Side-chain substitutions in a minibinder against a Bacteroides response regulator

The target is a LytR/AlgR family response regulator transcription factor from Bacteroides, possibly a single domain of it.

Target sequence: MKSPAELLEWLSEITPLITQSNEAGKKSLLIWHECEYLKLESDEILWIEASRSNSVLHLTNNREMVVPSVLGIVEKDLSNLGFIRTHRSYIVNLKYFNSLIGNSIEIGGKLLPIGTQYRETVCDHFIFLGTRKKF

Starting minibinder: MNPVEKAEAKMTPKERRLFRKQLGLLSEGLYGEPTEELKDEIDDTMMELSKEMPQEKFREALKAIDASMMELEEKLKAQQ

Folding the sequences together gives this model.
């Protein structure tokens, strides 16, 4: 059994590694649901859809979770985790990017329209090789 | 048949109405800087079309729209 002093020393040694691991590959999220915070890993989310004053998380296992925040707040909260706003109604996780076709982005096999005012920003996340890129 | 006619052949009447509406809105946007209202209508119509169609049908509709708009853009540039 670790003494209190040994525990504190051990915690100080591993805290940077735990933080680094969460930031490097994925991040644990706490989702407010019915008076409690439920844990969700950020790489479980494929895309997020606006639904009135809420946001719907579309997950990798065909599940959905509702977050009581508007999409703009969710966008800010998930900044720098590979989520980008592609539409006034959509945020997508670029980890699951498949393709761009016309004015739509394919995420986890689902084609989602890109809003006209988001087109340039979305294209800035990619390098296009081959034929001309007109988005 | 051209790509637009091929895509329309498989559409329901509602899908075809939305598809034709979208082509019209996008074409209007090529003749100048689109207003915010036009941008919103383009985005809303594409959203509705995406929800109305099965994924593979929507993919073919997107290809047809892209081909049509590229052709129109080239035509407009040649008239400059």
């Amino acid at each position: 059994m670790k003494s209190p002093a040994e525990l504190l020393e051990w915690l100080s040694e591993i805290t940077p590694l735990i933080t680094q691991s969460n930031e490097a590959g994925k991040k644990s999220l706490l989702i407010w649901h019915e008076c409690e915070y439920l844990k969700l890993e950020s790489d479980e989310i494929l895309w997020i859809e606006a639904s009135r004053s809420n946001s719907v998380l579309h997950l990798t296992n065909n599940r959905e979770m509702v977050v009581p925040s508007v999409l703009g707040i969710v966008e800010k909260d998930l900044s720098n985790l590979g989520f980008i706003r592609t539409h006034r109604s959509y945020i997508v996780n670029l980890k699951y990017f498949n393709s761009l076709i016309g004015n739509s982005i394919e995420i986890g096999g689902k084609l989602l329209p890109i809003g006209t005012q988001y087109r340039e920003t979305v294209c800035d996340h990619f390098i296009f090789l081959g034929t001309r890129k007109k988005f | 048949m051209n790509p637009v006619e091929k895509a329309e052949a498989k559409m329901t009447p509602k899908e075809r109405r939305l598809f034709r509406k979208q082509l019209g809105l996008l074409s209007e946007g090529l003749y100048g800087e689109p207003t915010e209202e036009l941008k919103d209508e383009i985005d809303d119509t594409m959203m509705e079309l995406s929800k109305e169609m099965p994924q593979e049908k929507f993919r073919e509709a997107l290809k047809a729209i892209d081909a049509s708009m590229m052709e129109l853009e080239e035509k407009l540039k040649a008239q400059q």

All structures and binding effects described here are model predictions, and none is an experimental finding.

The first trial gives the binder glutamate in place of Gly24, glutamine in place of Leu26 and alanine in place of Gln79, and the predicted effect on binding is favorable. None of these positions had a steady target contact, and only Gln26 now grazes the target, at Asn103. Elsewhere, binder Asp66 gains a salt bridge to target Arg132, so the benefit may be indirect. This variant becomes the working design.

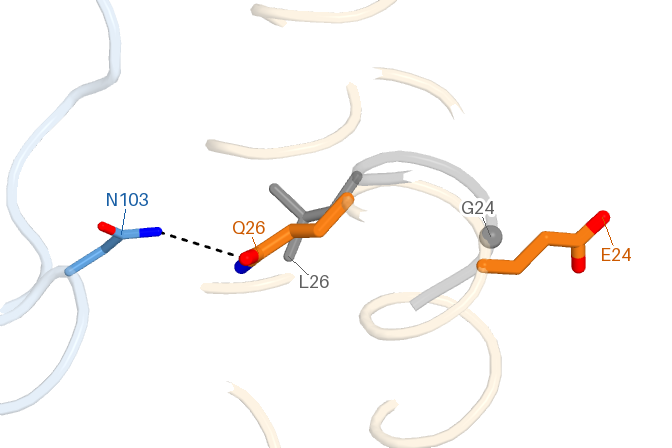
Glutamine in place of Leu26 and glutamate in place of Gly24, shown with target Asn103, with old side chains gray, new ones orange and target residues blue. In every panel, a dashed line is a polar contact in that particular model; only those that persist from model to model count as bonds in the text.

Histidine in place of Met47, asparagine in place of Gln55 and phenylalanine in place of Arg59 greatly weaken predicted affinity, leaving no reliable bound structure. On the binder's third helix, Met47 lay against target His87 and Tyr90. On the fourth, Gln55 met target Lys110 and hydrogen-bonded to the Leu111 backbone, while Arg59 covered target Ile101 and Leu111 and paired with Glu106. Shorter asparagine may not reach that backbone, and phenylalanine cannot form the salt bridge. The working design is unchanged.

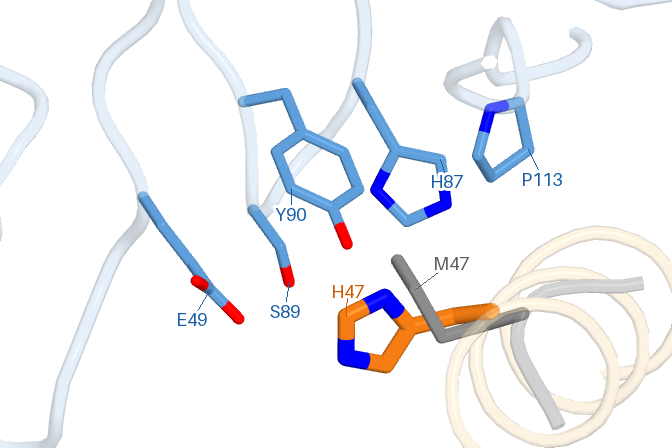
Histidine in place of Met47, with target Glu49, His87, Ser89, Tyr90 and Pro113.

With methionine in place of Lys39, isoleucine in place of Met46 and phenylalanine in place of Met70, the binder is expected to bind far more loosely. Yet the new residues keep their respective target partners, Thr116, Pro113 and Arg132, and Phe70 adds Lys134. Binder Lys51 loses its salt bridge to target Glu49, but the contacts hardly explain so large a decline. The substitutions are dropped.

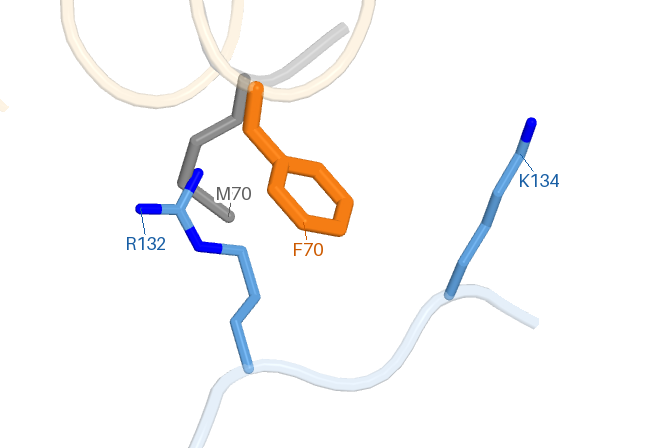
Phenylalanine in place of Met70, with target Arg132 and Lys134.

The next trial introduces glutamate in place of Gln22, arginine in place of Lys57 and methionine in place of Ile65, a combination computed to stabilize binding. These positions, in the second and fourth helices, have no lasting target contact before or after, so contacts do not explain the gain. All three substitutions join the working design.

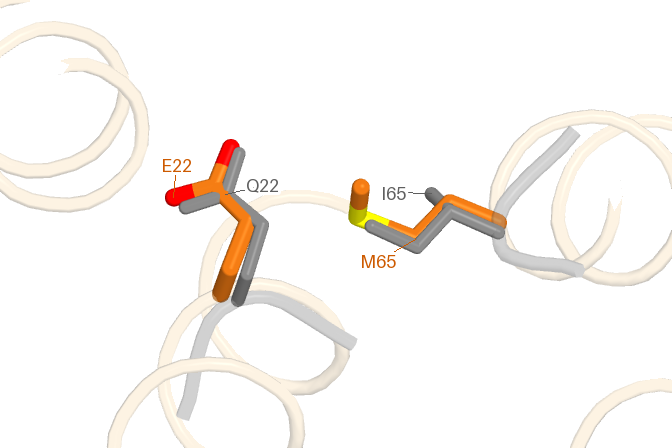
Glutamate in place of Gln22 and methionine in place of Ile65, with no target residue close enough to draw.

For glutamine in place of Met1, threonine in place of Asn2 and alanine in place of Ser27, the predicted verdict is neutral. Neither the amino-terminal loop residues nor position 27 in the second helix engages the target in either form, and the working design stands.

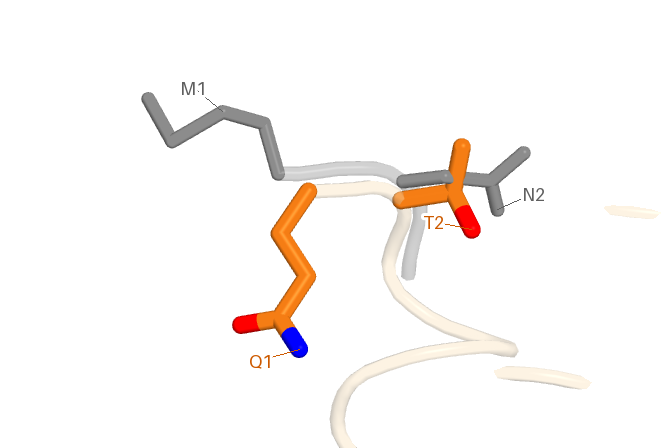
Glutamine in place of Met1 and threonine in place of Asn2, with no target residue within drawing range.

Threonine in place of Asn2, arginine in place of Lys21 and glycine in place of Met70 leave modelled affinity about as it is. The first two make no steady contact. Met70 has none in the current working design either, and glycine only brushes target Arg132, which suggests that the methionine side chain is dispensable. Nothing is carried forward.

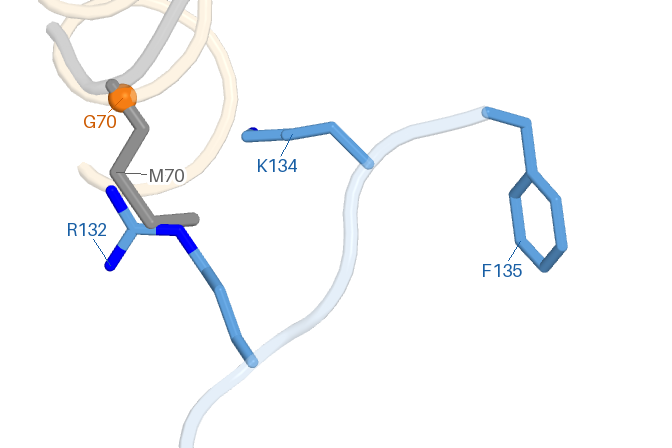
Glycine in place of Met70, with target Arg132, Lys134 and Phe135.

Given glutamine in place of Glu36, arginine in place of Ser50 and asparagine in place of Asp66, the binder is predicted to hold the target more loosely. Arg50 keeps serine's contact with target Pro113 and adds a hydrogen bond to the Leu111 backbone. Gln36 grazes target Gln117, and Asn66 rests on target Gly102 as aspartate did. Binder Met47 and Gln55 also gain contacts, but the bridge from Lys51 to target Glu49 disappears. A second positive charge beside Lys51 may disturb that pairing. The variant is set aside.

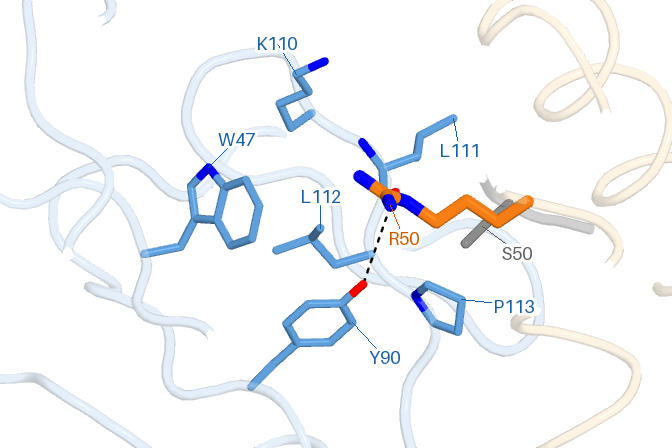
Arginine in place of Ser50, with target Trp47, Tyr90 and Lys110 through Pro113.

Alanine in place of Ser27, arginine in place of Tyr31 and aspartate in place of Glu56 are computed to be neutral for binding. These helical positions form no persistent target contact with either set of side chains, and the working design is retained.

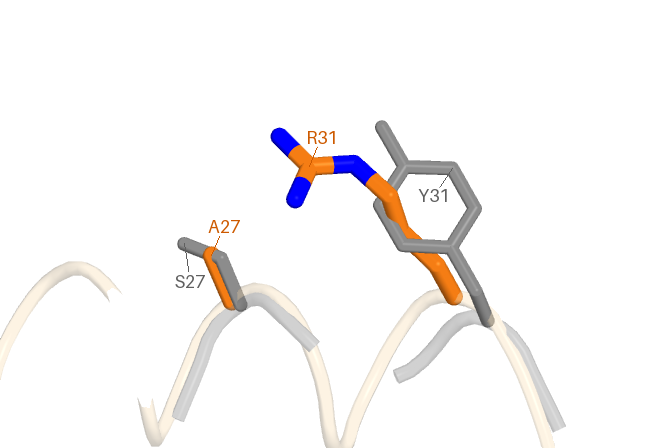
Alanine in place of Ser27 and arginine in place of Tyr31, with no target residue near enough to show.

For glycine in place of Glu36, alanine in place of Asp44 and lysine in place of Leu62, the prediction is strongly unfavorable, and the binder cannot be placed with confidence. Glu36 had no regular partner, but Asp44 formed a salt bridge with target Arg88, and Leu62 nestled against target Ile101, Ser104 and Leu111. Alanine cannot make that bridge, and lysine brings a charge to a largely nonpolar patch. Either could contribute, and the variant is discarded.

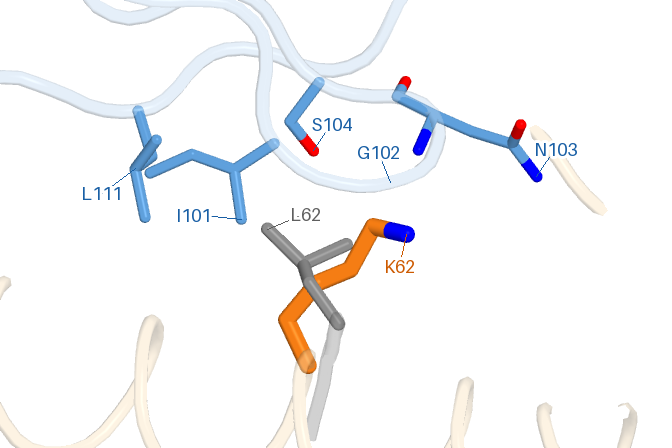
Lysine in place of Leu62, with target Ile101 through Ser104 and Leu111.

Tryptophan in place of Gln55, methionine in place of Arg59 and methionine in place of Leu62 sharply reduce predicted affinity, with no dependable complex. The original residues line the face of the fourth helix that covers target Leu111. Their replacements are hydrophobic, but the ionic pairing with target Glu106 is forfeited, and tryptophan may fit poorly where glutamine bonded to the target backbone. The working design stays.

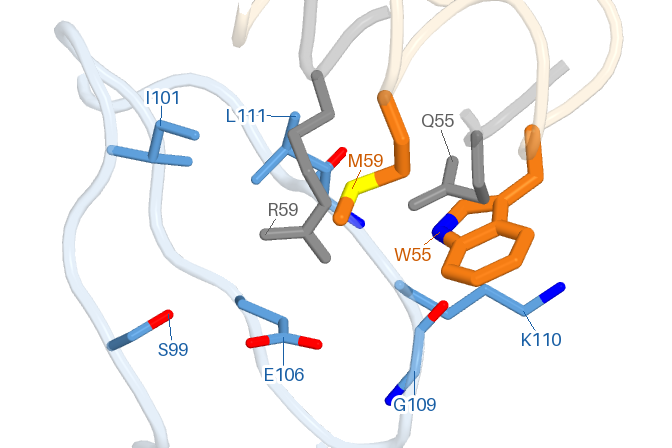
Tryptophan in place of Gln55 and methionine in place of Arg59, with target Ser99, Ile101, Glu106 and Gly109 through Leu111.

With isoleucine in place of Arg59, tyrosine in place of Lys63 and glycine in place of Asp66, modelled binding is much looser. Ile59 retains target Leu111 but loses Ile101 and Glu106. Tyr63 gives up lysine's faint contact with target Ile101, and Gly66 leaves target Gly102. Binder Leu62 and Gln55 also lose packing, while Asp40 and Asp43 gain contacts at target Arg88 and His87, respectively. The fourth helix appears to lose much of its grip, and the substitutions are not kept.

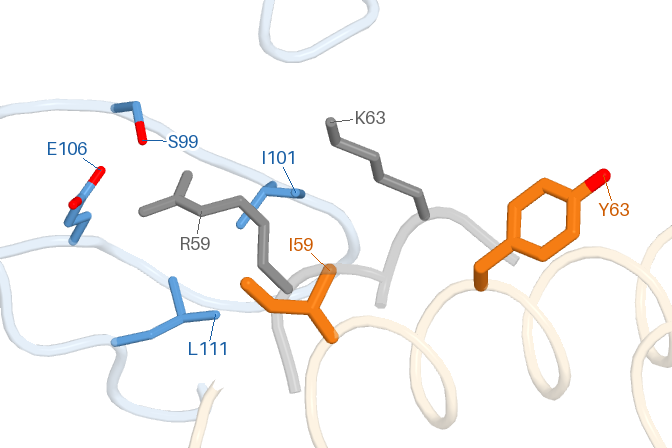
Isoleucine in place of Arg59 and tyrosine in place of Lys63, with target Ser99, Ile101, Glu106 and Leu111.

Asparagine in place of Lys39, phenylalanine in place of Leu62 and serine in place of Asp66 are predicted to be severely destabilizing for binding, and no convincing binding mode emerges. Lys39 lay against target Thr116 and Asp66 against target Gly102, and shorter side chains may miss both. A rigid aromatic ring may also suit the patch around target Ile101 less well than leucine does. The working design remains.

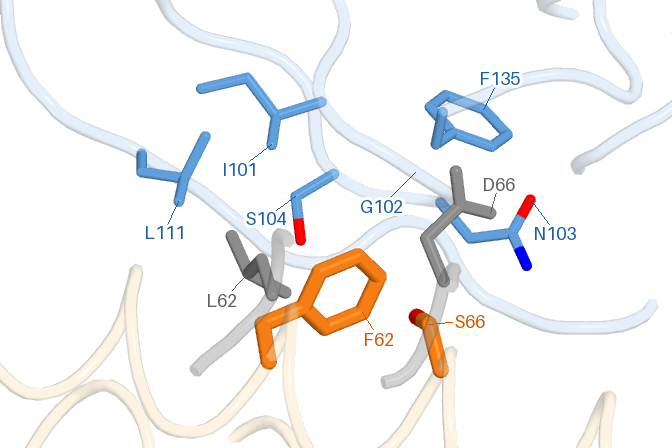
Phenylalanine in place of Leu62 and serine in place of Asp66, with target Ile101 through Ser104, Leu111 and Phe135.

For glutamine in place of Asp43, methionine in place of Arg59 and tryptophan in place of Met70, the computed verdict is highly unfavorable, with the binder's position left uncertain. Asp43 sat against target Gly115 and Thr116, hydrogen-bonding to the threonine's backbone and side chain. Longer, uncharged glutamine may not reproduce that geometry. However, Arg59's salt bridge is also removed and bulk is added at the previously unengaged position 70, so the cause cannot be isolated. None is adopted.

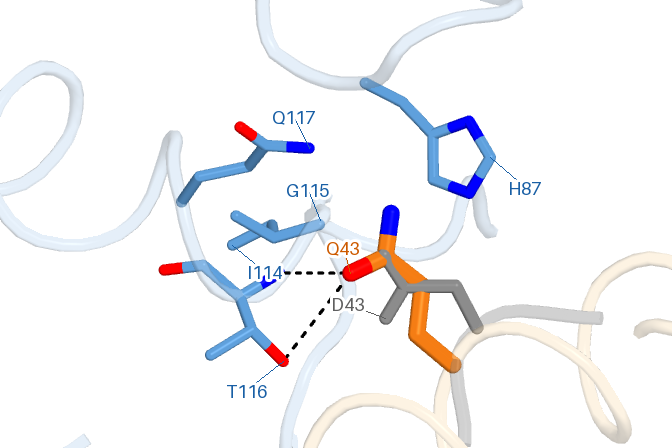
Glutamine in place of Asp43, with target His87 and Ile114 through Gln117.

Arginine in place of Lys6, arginine in place of Tyr31 and valine in place of Thr45 leave predicted affinity essentially unchanged. None holds a target contact before or after, even though position 45 lies between interface residues in the third helix. The working design is kept.

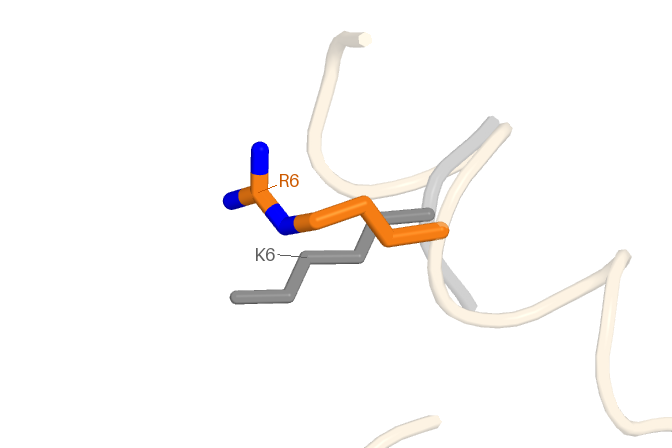
Arginine in place of Lys6, with no target residue close enough to appear.

With histidine in place of Asp44, arginine in place of Lys51 and glycine in place of Arg59, the binder is expected to bind more loosely. Arg51 preserves the salt bridge to target Glu49, but His44 loses the one to target Arg88. Gly59 loses target Glu106 and only skims Ile101 and Leu111. These losses plausibly outweigh a new contact between binder Met47 and target Pro113, and the variant is not taken up.

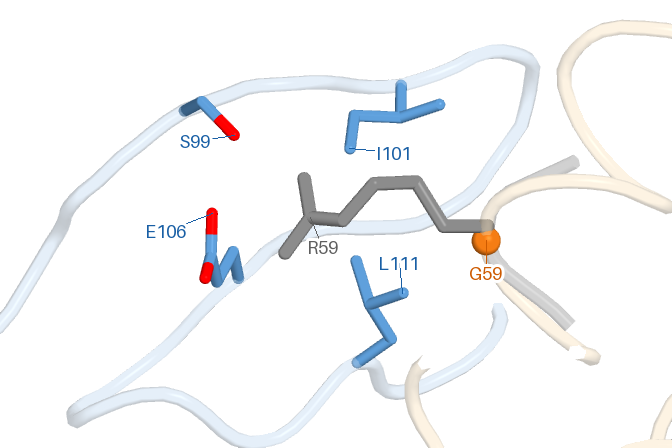
Glycine in place of Arg59, with target Ser99, Ile101, Glu106 and Leu111.

Tyrosine in place of Ile42, phenylalanine in place of Asp44 and glutamate in place of Lys63 are computed to destabilize binding greatly. Tyr42 only grazes target Thr116, where isoleucine packed, and Phe44 abandons target Arg88. Glu63 settles against target Ile101, but binder Arg59 loses that residue and Asp66 loses target Gly102. The aromatic rings seem poor replacements for a compact contact and a charge pair, and the working design is unaltered.

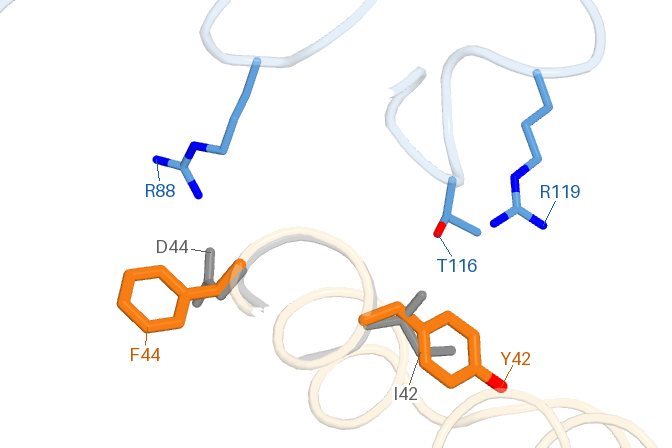
Tyrosine in place of Ile42 and phenylalanine in place of Asp44, with target Arg88, Thr116 and Arg119.

The best design overall combines the substitutions of the first and fourth trials, giving the binder glutamate at positions 22 and 24, glutamine at 26, arginine at 57, methionine at 65 and alanine at 79. It is predicted to bind far better than the starting design, with a confidently modelled interface, although none of these residues makes a steady target contact.

Final minibinder: MNPVEKAEAKMTPKERRLFRKELELQSEGLYGEPTEELKDEIDDTMMELSKEMPQERFREALKAMDASMMELEEKLKAAQ

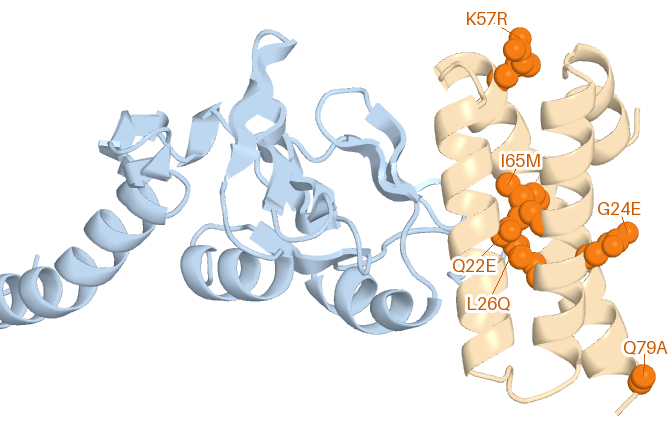
The final complex, with the target pale blue, the binder pale orange and side chains that differ from the start as orange spheres.

The predictions favor a binder that keeps the contact faces of its third and fourth helices, although the grouped substitutions leave individual contributions inferred. On the third helix, they favor aspartate at 43 for hydrogen bonds to target Thr116, with Lys39 and Ile42 packing alongside. Methionine at 46 and a small serine at 50 meet target Pro113, and methionine at 47 covers target His87 and Tyr90. An acid at 44 complements target Arg88, and a base at 51 complements target Glu49.

On the fourth helix, they favor glutamine at 55 for the target's Leu111 backbone, Phe58 and Leu62 over the nonpolar patch of target Leu111 and Ile101, and Asp66 beside target Gly102. Arginine at 59 supplies both packing and a charge for target Glu106. Every variant replacing binder Asp44, Arg59, Leu62 or Asp66 fares worse in the models. The predictions thus argue against removing salt bridges or forcing bulky rings into existing contacts, and the gains they show come from positions outside the main contact surface.